# A nanobody at the strand edge and helix of RaiA

The target is the ribosome-associated translation inhibitor RaiA from Sphingobacteriales bacterium UPWRP_1. The binding site combines its N-terminal strand with a neighbouring helix and the loop that follows.

Target sequence: MKITIQSVQFTAAQPLLDFVERKVSKLGLYFDRITDAEVYLTLDNKSSHIKDKVAKIKLNLPGEQMIATETNKVFEEAVDAAVESLKKQIERYKDKIRQQ

Starting nanobody: QVQLVESGGGSVQAGGSLRLSCAASGQTSSIYFMGWFRQAPGKEREGVAALFISDGSFYYADSVKGRFTVSLDNAKNTVYLQMNSLKPEDTALYYCAAGVLEGPIPNRLISEFYWGQGTQVTVSA

Here is the predicted structure of the unmutated complex.
């Protein structure tokens, strides 16, 4: 699995990048069909100062794509919420392919 | 850039133990996790256990919690998988895996998983 994490128009601190990488790597351990993951960390400059941290996580699988976008007051919480959304999407996908 | 070599596979009776080893060579300073996947015949490959170097945290699949232990010898760049209370369901090809960071890029982090060739573990009833 290849992981790309990008902060858009701001500089993310190294501890944040490490946190995101660990969370996304655990998705790859959880579900080996993920070929690559793209993470975009952005600031929503039109929202209130409280919930302006946006995390978009895009997972690519053979012939499939899964996306979650979450907003929170801190990036770590937005990333955690996006990962939980993707885990649910992964479980639905696993159920579909195993029912034959 | 990183090469992984597994050892320690073999055959054991149910309830037995095995210890797998994986040595990393090459650009090992860029490794951010080491761990193990497995694939049983007719099944998907699954993550088994991993250790994250950045914070010392672990990953364990639910099916192996309390029975398997991952550990790392930093001086030898070697990860181990201690497998206790083995079951026939643990029979699989076990792959060493490493997460490797690419060089620093402003506003970006890029990493990739690297794989060994696998070592067979067979647990007979």
């Amino acid at each position: 699995m290849k992981i790309t994490i990008q902060s858009v128009q701001f500089t993310a601190a190294q501890p944040l990048l490490d946190f995101v990488e660990r969370k996304v790597s655990k998705l790859g351990l959880y579900f080996d069909r993920i070929t690559d993951a793209e993470v975009y960390l952005t600031l929503d400059n039109k929202s209130s100062h409280i919930k302006d941290k946006v995390a978009k996580i895009k997972l690519n699988l053979p012939g499939e794509q899964m996306i979650a976008t979450e907003t929170n007051k801190v990036f770590e919480e937005a990333v955690d919420a996006a990962v939980e959304s993707l885990k649910k999407q992964i479980e639905r996908y696993k159920d579909k392919i195993r029912q034959q | 850039q990183v090469q992984l070599v597994e050892s320690g596979g073999g055959s054991v009776q149910a309830g037995g133990s095995l210890r797998l080893s994986c040595a990393a060579s090459g650009q090992t300073s860029s490794i951010y996790f080491m761990g193990w996947f497995r694939q049983a015949p007719g099944k998907e490959r699954e993550g088994v256990a991993a250790l994250f170097i950045s914070d010392g945290s672990f990953y364990y699949a639910d099916s192996v919690k309390g029975r398997f232990t991952v550990s790392l010898d930093n001086a030898k760049n070697t990860v181990y998988l201690q497998m206790n209370s083995l079951k026939p369901e643990d029979t699989a090809l076990y792959y060493c895996a490493a997460g490797v960071l690419e060089g620093p890029i402003p506003n970006r982090l890029i990493s990739e998983f690297y794989w060994g060739q696998g070592t067979q573990v067979t647990v007979s009833a």

Residues are numbered sequentially along each chain, without an antibody numbering scheme. All structures here are computed, and the effect of each change is inferred from those predictions rather than measured.

In the starting design, the nanobody's CDR3 loop lies along the target's strand, with backbone hydrogen bonds to Met1, Ile3, Ile5 and Ser7. CDR1 and CDR2 face the target's helix around Glu21, Arg22, Ser25, Lys26 and Leu29. Framework residues Glu44 and Arg45 form salt bridges with the target's Arg33 and Asp32, respectively. Each mutant is made from, and compared with, the best design so far.

## 1. Positions 52, 55 and 109

With Phe52→Trp and Asp55→Asn in CDR2 and Leu109→Val in CDR3, predicted binding is much weaker. Phe52 lay against the target's helix, Asp55 paired with target Arg22, and Leu109 touched target Ile5, Leu17 and Glu21. Neutral asparagine cannot keep a salt bridge, but the mutant has no reliable modelled position, so the cause is uncertain. The starting design stays.

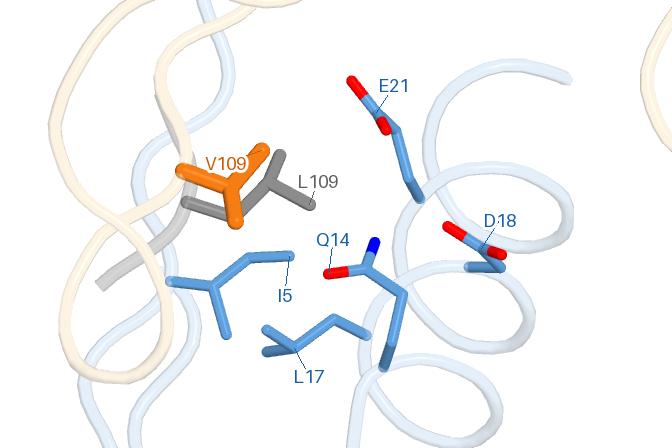
Leu109→Val near target Ile5, Leu17 and Glu21, with the old side chain gray, the new one orange and target residues blue. Only one of the repeated predictions is pictured each time, with dashes for its possible hydrogen bonds; a bond that most other predictions lack is treated as absent in the text.

## 2. Positions 108, 109 and 110

The CDR3 changes Arg108→Lys, Leu109→Met and Ile110→Val are together computed to be favorable. Lys108 rests on the target's Thr4, where arginine touched Gln6. Met109 keeps the backbone bond to target Ile5 and the nonpolar contacts with Ile5 and Leu17, but leaves Glu21. Val110 settles against target Lys2, which isoleucine only grazed. These conservative replacements may fit the strand more comfortably, and all are carried forward.

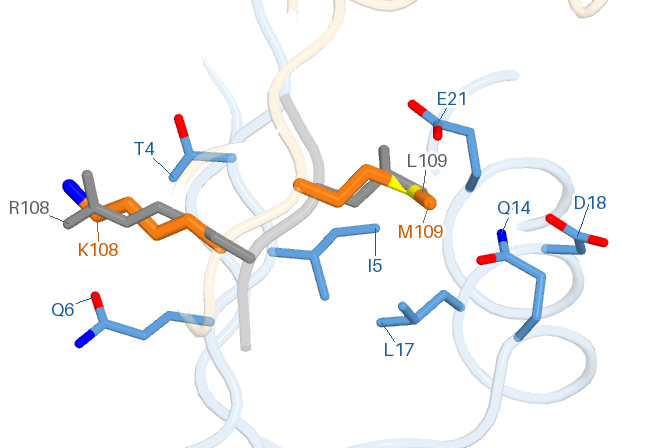
Leu109→Met and Arg108→Lys beside target Thr4, Ile5, Gln6 and Leu17.

## 3. Positions 32, 57, 59 and 110

A mutant combining Tyr32→Gln in CDR1, Ser57→Lys and Tyr59→Ile in CDR2, and Val110→Thr in CDR3 is predicted to bind far worse. Tyr32 had hydrogen-bonded to the target's Glu21 and Ser25, and Tyr59 had covered target Lys26 and Leu29. Removing both rings may strip support from the helix, while Lys57 could bring positive charge near target Arg22 and Lys26. No dependable complex emerges, and the changes are dropped.

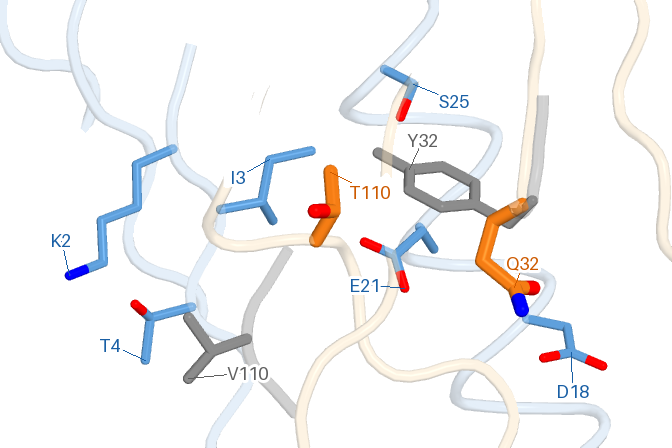
Tyr32→Gln and Val110→Thr overlaid on the earlier design's pose, near target Lys2, Glu21 and Ser25.

## 4. Positions 55, 58, 107 and 113

Asp55→Tyr and Phe58→Tyr in CDR2, with Asn107→Trp and Phe113→Ile in CDR3, are computed to be strongly unfavorable. Asn107 and Phe113 held opposite ends of the strand pairing, at the target's Ser7 and Met1. Reshaping both ends while removing the charge opposite target Arg22 may be too disruptive, although the mutant's placement is too uncertain to tell. None is kept.

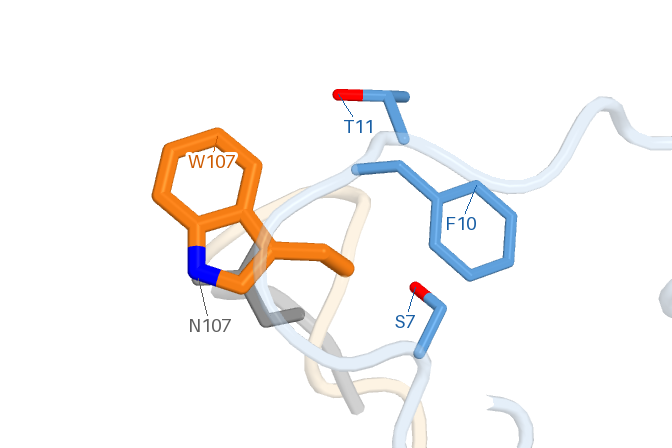
Asn107→Trp beside target Ser7, Phe10 and Thr11.

## 5. Positions 32, 33, 52 and 59

After Tyr32→Phe and Phe33→Val in CDR1 and Phe52→Ala and Tyr59→Arg in CDR2, the nanobody is predicted to bind much more weakly. All of these sites faced the target's helix. Phenylalanine lacks the hydroxyl of Tyr32, and alanine cannot span target Arg22, Ser25, Lys26 and Leu29 as Phe52 did. Lost coverage is a plausible cause, though no convincing arrangement is found. Mutant 2 remains the best design so far.

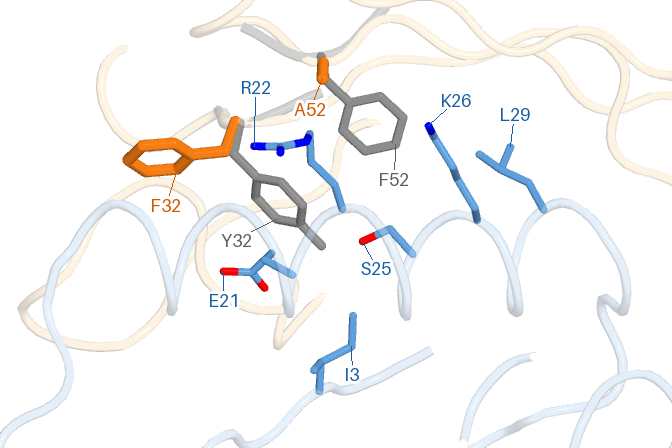
Tyr32→Phe and Phe52→Ala overlaid on the earlier design's pose, near target Glu21, Arg22, Ser25 and Leu29.

## 6. Positions 33, 53 and 109

Predicted binding is stronger with Phe33→Met in CDR1, Ile53→Lys in CDR2 and Met109→Val in CDR3. Met33 only brushes the target's Ser25, on which phenylalanine rested, and position 53 has no persistent contact before or after. Val109 keeps its backbone bond to target Ile5, but its side chain now packs only on Leu17. Phe52 also loses target Leu29.

These sparser contacts do not explain the gain. Valine's preference for strand conformations may help, and its presence here suggests that it was not the main problem in mutant 1. All three changes are retained.

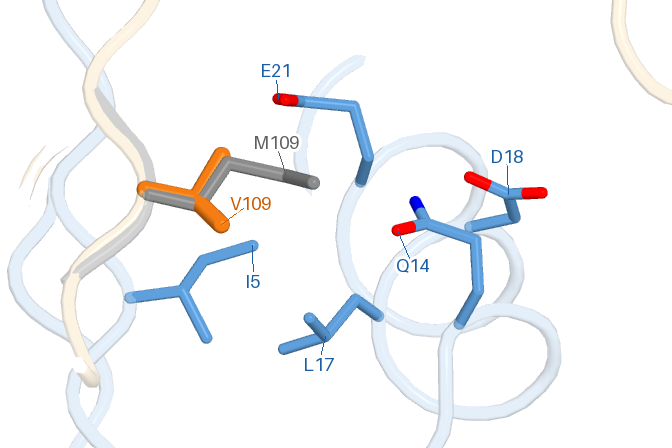
Met109→Val near target Ile5, Leu17 and Glu21.

## 7. Positions 32, 52, 59 and 111

Tyr32→Ala in CDR1, Phe52→Gln and Tyr59→Ile in CDR2, and Ser111→Tyr in CDR3 give far weaker predicted binding. The first three remove rings from the target's helix. The last puts a large ring where a small serine bonded to target Glu21, possibly crowding the space between strand and helix. Without a trustworthy complex these effects cannot be separated, and the mutant is set aside.

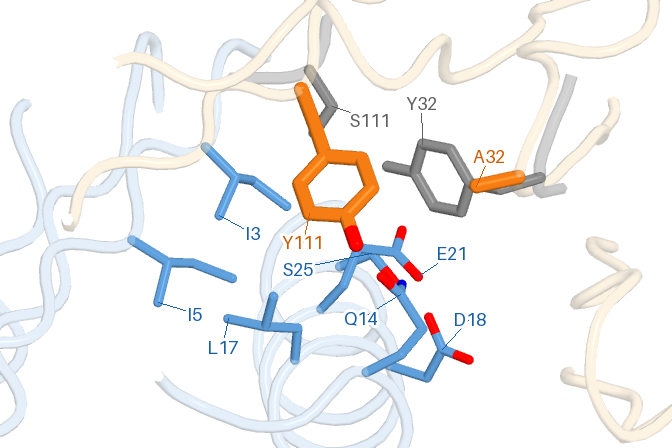
Ser111→Tyr and Tyr32→Ala near target Ile3, Glu21 and Ser25.

## 8. Positions 104, 111, 112 and 113

The CDR3 mutant with Pro104→Ala, Ser111→Leu, Glu112→Asp and Phe113→Trp is predicted to bind more tightly. Leu111 gives up serine's hydrogen bond to the target's Glu21 and instead packs against Glu21 and Ile3, with the backbone pairing intact. Trp113 offers a broader ring to the same target Met1, Ser25 and Gly28. Asp112 stays on target Lys2, and position 104 still makes no lasting contact.

Fuller nonpolar packing between strand and helix is a reasonable explanation, though no single change can take the credit. This becomes the best design so far.

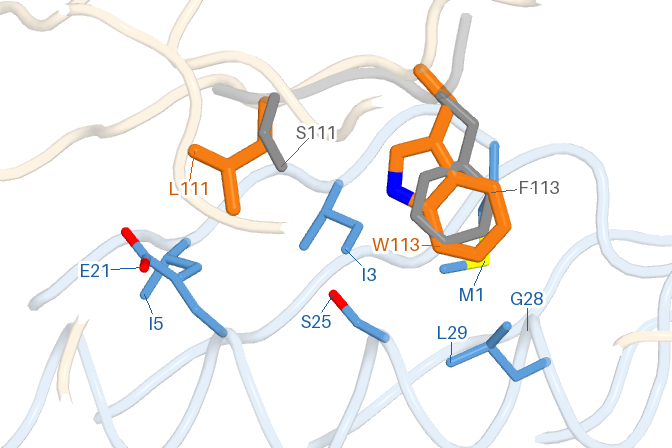
Phe113→Trp and Ser111→Leu among target Met1, Ile3, Glu21, Ser25 and Gly28.

## 9. Positions 52, 58 and 108

Combining Phe52→Leu and Phe58→Met in CDR2 with Lys108→Ala in CDR3 is computed to be highly unfavorable. Phe58 was marginal to the interface, but Phe52 covered the target's Arg22, Ser25 and Lys26, and Lys108 reached target Thr4. Leucine is nonpolar but lacks a flat face, and alanine has little reach. Either could matter in a mutant that cannot be placed reliably. It is discarded.

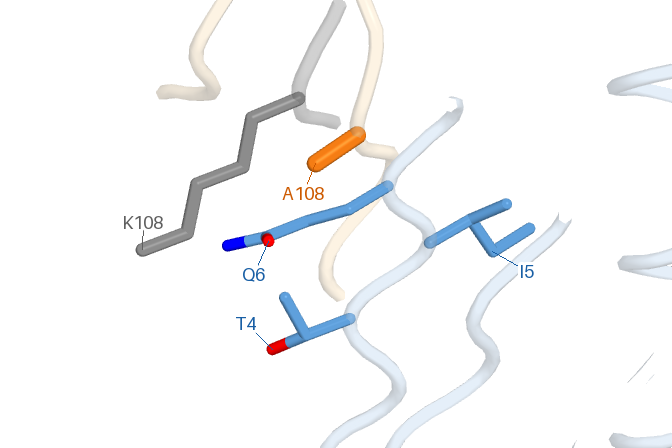
Lys108→Ala beside target Thr4, Ile5 and Gln6.

## 10. Positions 32, 58 and 107

With Tyr32→Leu in CDR1, Phe58→Asn in CDR2 and Asn107→Glu in CDR3, the design is predicted to bind worse. Leu32 still touches the target's Glu21 but cannot hydrogen-bond to Ser25. Glu107 keeps the backbone bond to target Ser7 and loses the bond to Thr11, while position 58 remains peripheral. The missing polar contacts may outweigh a new touch between Phe52 and target Glu21. Mutant 8 stays.

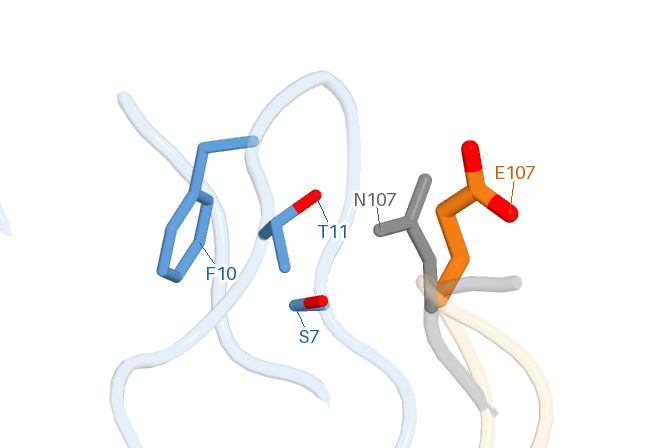
Asn107→Glu beside target Ser7, Phe10 and Thr11.

## 11. Positions 57, 58, 110 and 112

Ser57→Gln and Phe58→Tyr in CDR2, with Val110→Tyr and Asp112→Val in CDR3, leave predicted binding essentially unchanged. Gln57 reaches the target's Arg22, while Ser54 loses its hydrogen bond there. Tyr110 rests on target Thr4 instead of Lys2, Val112 barely meets Lys2, and Val109 shifts from target Leu17 to Ile5. These positions may be tolerant, or gains and losses may cancel. The changes are not adopted.

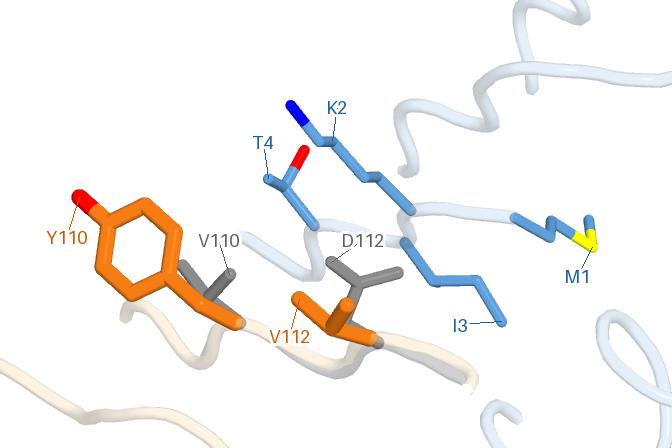
Val110→Tyr and Asp112→Val along target Met1, Lys2, Ile3 and Thr4.

## 12. Positions 52, 108 and 112

Predicted binding is far weaker for Phe52→Gln in CDR2 with Lys108→Leu and Asp112→Gln in CDR3. The original residues contacted the target's helix, Thr4 and Lys2, respectively, and the mutant finds no credible position. Since position 112 accepted an uncharged residue in mutant 11, suspicion falls more on the lost ring at 52 or the change at 108. Nothing is carried forward.

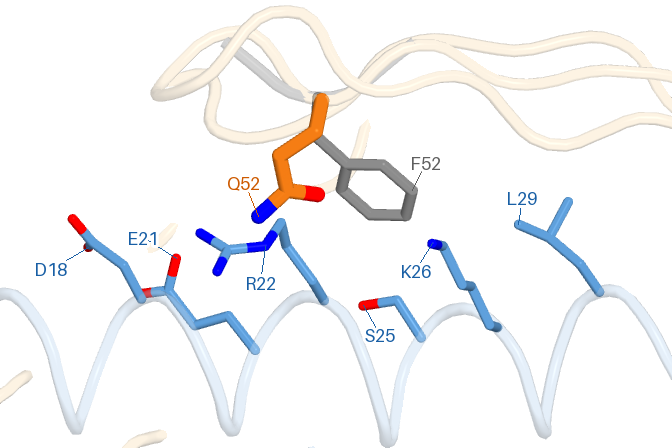
Phe52→Gln overlaid on the earlier design's pose, near target Arg22, Ser25 and Lys26.

## 13. Positions 32, 52, 55 and 58

Tyr32→Arg in CDR1, together with Phe52→Trp, Asp55→Trp and Phe58→Glu in CDR2, is computed to be unfavorable. Arg32 forms salt bridges with the target's Asp18 and Glu21, Trp52 extends to target Leu29, and Trp55 bonds to target Asp18. However, Asp55's salt bridge and Ser54's hydrogen bond to target Arg22 disappear, as does Tyr32's bond to target Ser25. The new contacts apparently fail to repay these losses, and the mutant is dropped.

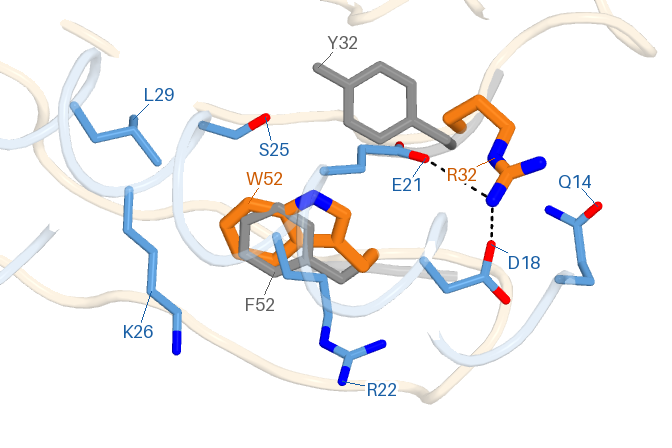
Phe52→Trp and Tyr32→Arg near target Asp18, Glu21, Arg22 and Leu29.

## 14. Positions 32, 112 and 113

The nanobody carrying Tyr32→Thr in CDR1 and Asp112→Trp and Trp113→Met in CDR3 is predicted to bind much worse. Threonine probably cannot reach the target's Ser25 as tyrosine did, and methionine lacks the broad face that covered target Met1 and Gly28. Trp112 adds bulk by target Lys2. No reliable structure distinguishes these possibilities, and mutant 8 is retained.

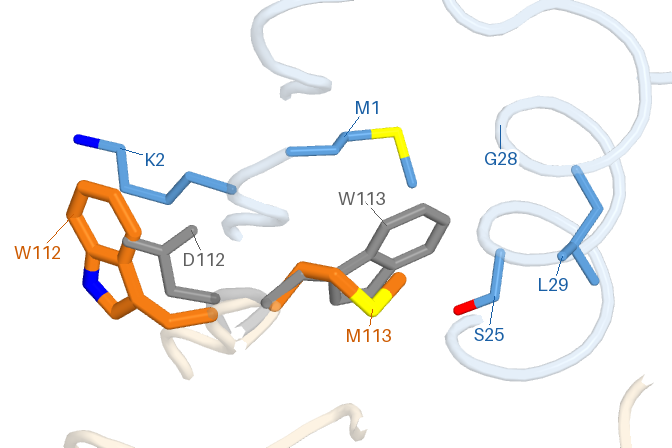
Trp113→Met and Asp112→Trp near target Met1, Lys2, Ser25 and Gly28.

## 15. Positions 57, 59 and 111

Ser57→Glu and Tyr59→Phe in CDR2, plus Leu111→Arg in CDR3, sharply weaken predicted binding. Phe59 preserves the contacts with the target's Lys26 and Leu29. Glu57 touches target Arg22, which loses its bond to Ser54. Arg111 keeps target Ile3 and gains a salt bridge to Glu21. The contacts alone do not explain so large a decline, but confining a charge between strand and helix may be costly. The changes are not kept.

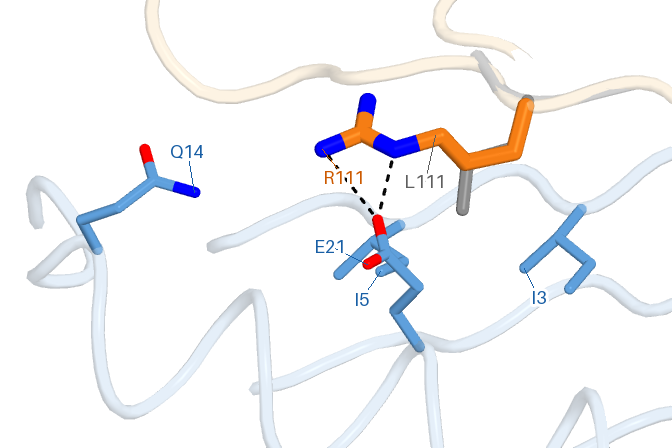
Leu111→Arg near target Ile3, Ile5 and Glu21.

## 16. Positions 54, 107, 112 and 113

This mutant carries Ser54→Trp in CDR2 and Asn107→Asp, Asp112→Lys and Trp113→Tyr in CDR3, and is predicted to bind far more weakly. Tryptophan is unlikely to reproduce serine's bond to the target's Arg22. Asp107 lacks the amide donor that may serve target Thr11, and Lys112 puts like charge beside target Lys2. The modelled complex is too uncertain to single out a cause, and the mutant is abandoned.

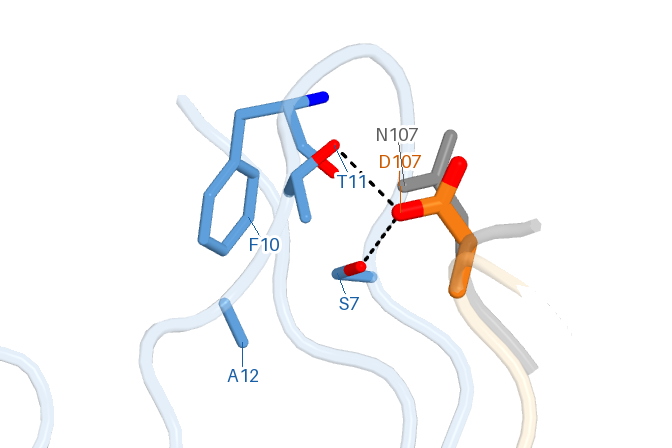
Asn107→Asp near target Ser7, Phe10 and Thr11.

## 17. Positions 107, 111 and 112

Within CDR3, Asn107→Ile, Leu111→Asn and Asp112→Gly are computed to be very unfavorable. Ile107 loses the hydrogen bonds to the target's Ser7 and Thr11. Asn111 holds the backbone bond to target Ile3 but no longer packs on Ile3 or Glu21, and flexible Gly112 hardly touches target Lys2. The strand pairing seems to fray and lose side-chain support. Mutant 8 stays.

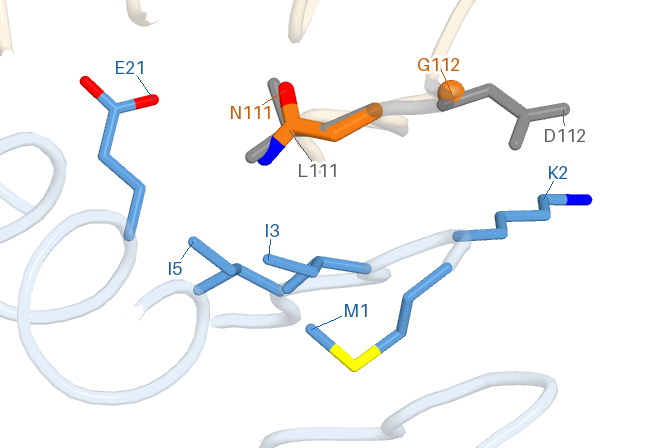
Leu111→Asn and Asp112→Gly near target Lys2, Ile3 and Glu21.

## 18. Positions 52, 58 and 107

With Phe52→Ile and Phe58→Tyr in CDR2 and Asn107→Leu in CDR3, predicted binding is much weaker. Tyr58 was tolerated in mutant 11, which points toward the other changes. Isoleucine removes the ring from the target's helix, and leucine's side chain cannot bond to target Thr11. The mutant has no dependable placement and is not retained.

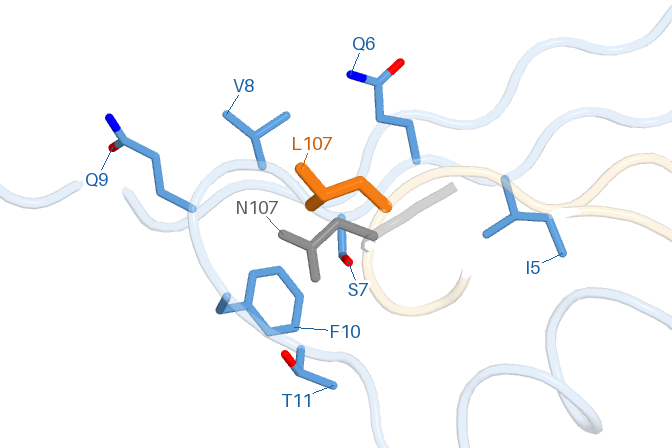
Asn107→Leu overlaid on the earlier design's pose, near target Ser7, Phe10 and Thr11.

## The resulting design

Mutant 8 is the best overall, and is predicted to bind far better than the start. It carries Phe33→Met, Ile53→Lys, Pro104→Ala, Arg108→Lys, Leu109→Val, Ile110→Val, Ser111→Leu, Glu112→Asp and Phe113→Trp.

Final nanobody: QVQLVESGGGSVQAGGSLRLSCAASGQTSSIYMMGWFRQAPGKEREGVAALFKSDGSFYYADSVKGRFTVSLDNAKNTVYLQMNSLKPEDTALYYCAAGVLEGAIPNKVVLDWYWGQGTQVTVSA

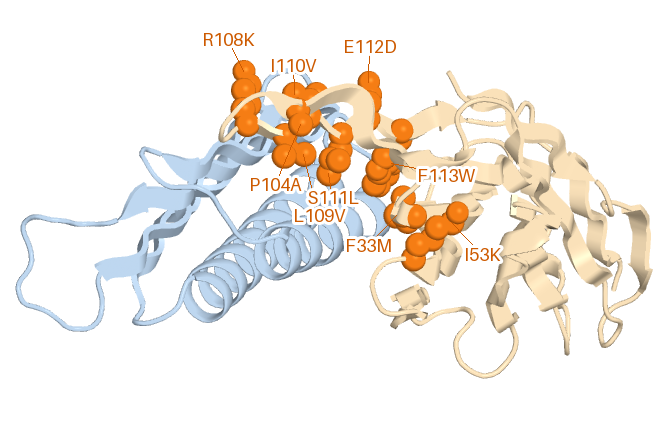
The whole final complex, with the target pale blue, the binder pale orange and side chains that differ from the start as orange spheres.

## What this target asks of a binder

The predictions favor a CDR3 that pairs with the target's first strand through binder positions 107, 109, 111 and 113. They suggest a neutral amide at 107 for target Thr11, compact nonpolar residues at 109 and 111 for target Leu17 and Ile3, and a broad aromatic ring at 113 over target Met1 and Gly28. Binder positions 110 and 112 appear more permissive.

Against the helix, they favor keeping Tyr32, Phe52 and Tyr59, with Ser54 and Asp55 meeting target Arg22. The framework contacts with target Leu29, Asp32 and Arg33 persist, but their importance is untested.

Because changes always came in groups, these preferences are inferences. Still, every mutant that replaces Tyr32, Phe52, Asp55 or Asn107 is predicted to bind worse. The predictions also argue against arginine, asparagine or tyrosine at 111, and against trading established contacts for an extra salt bridge.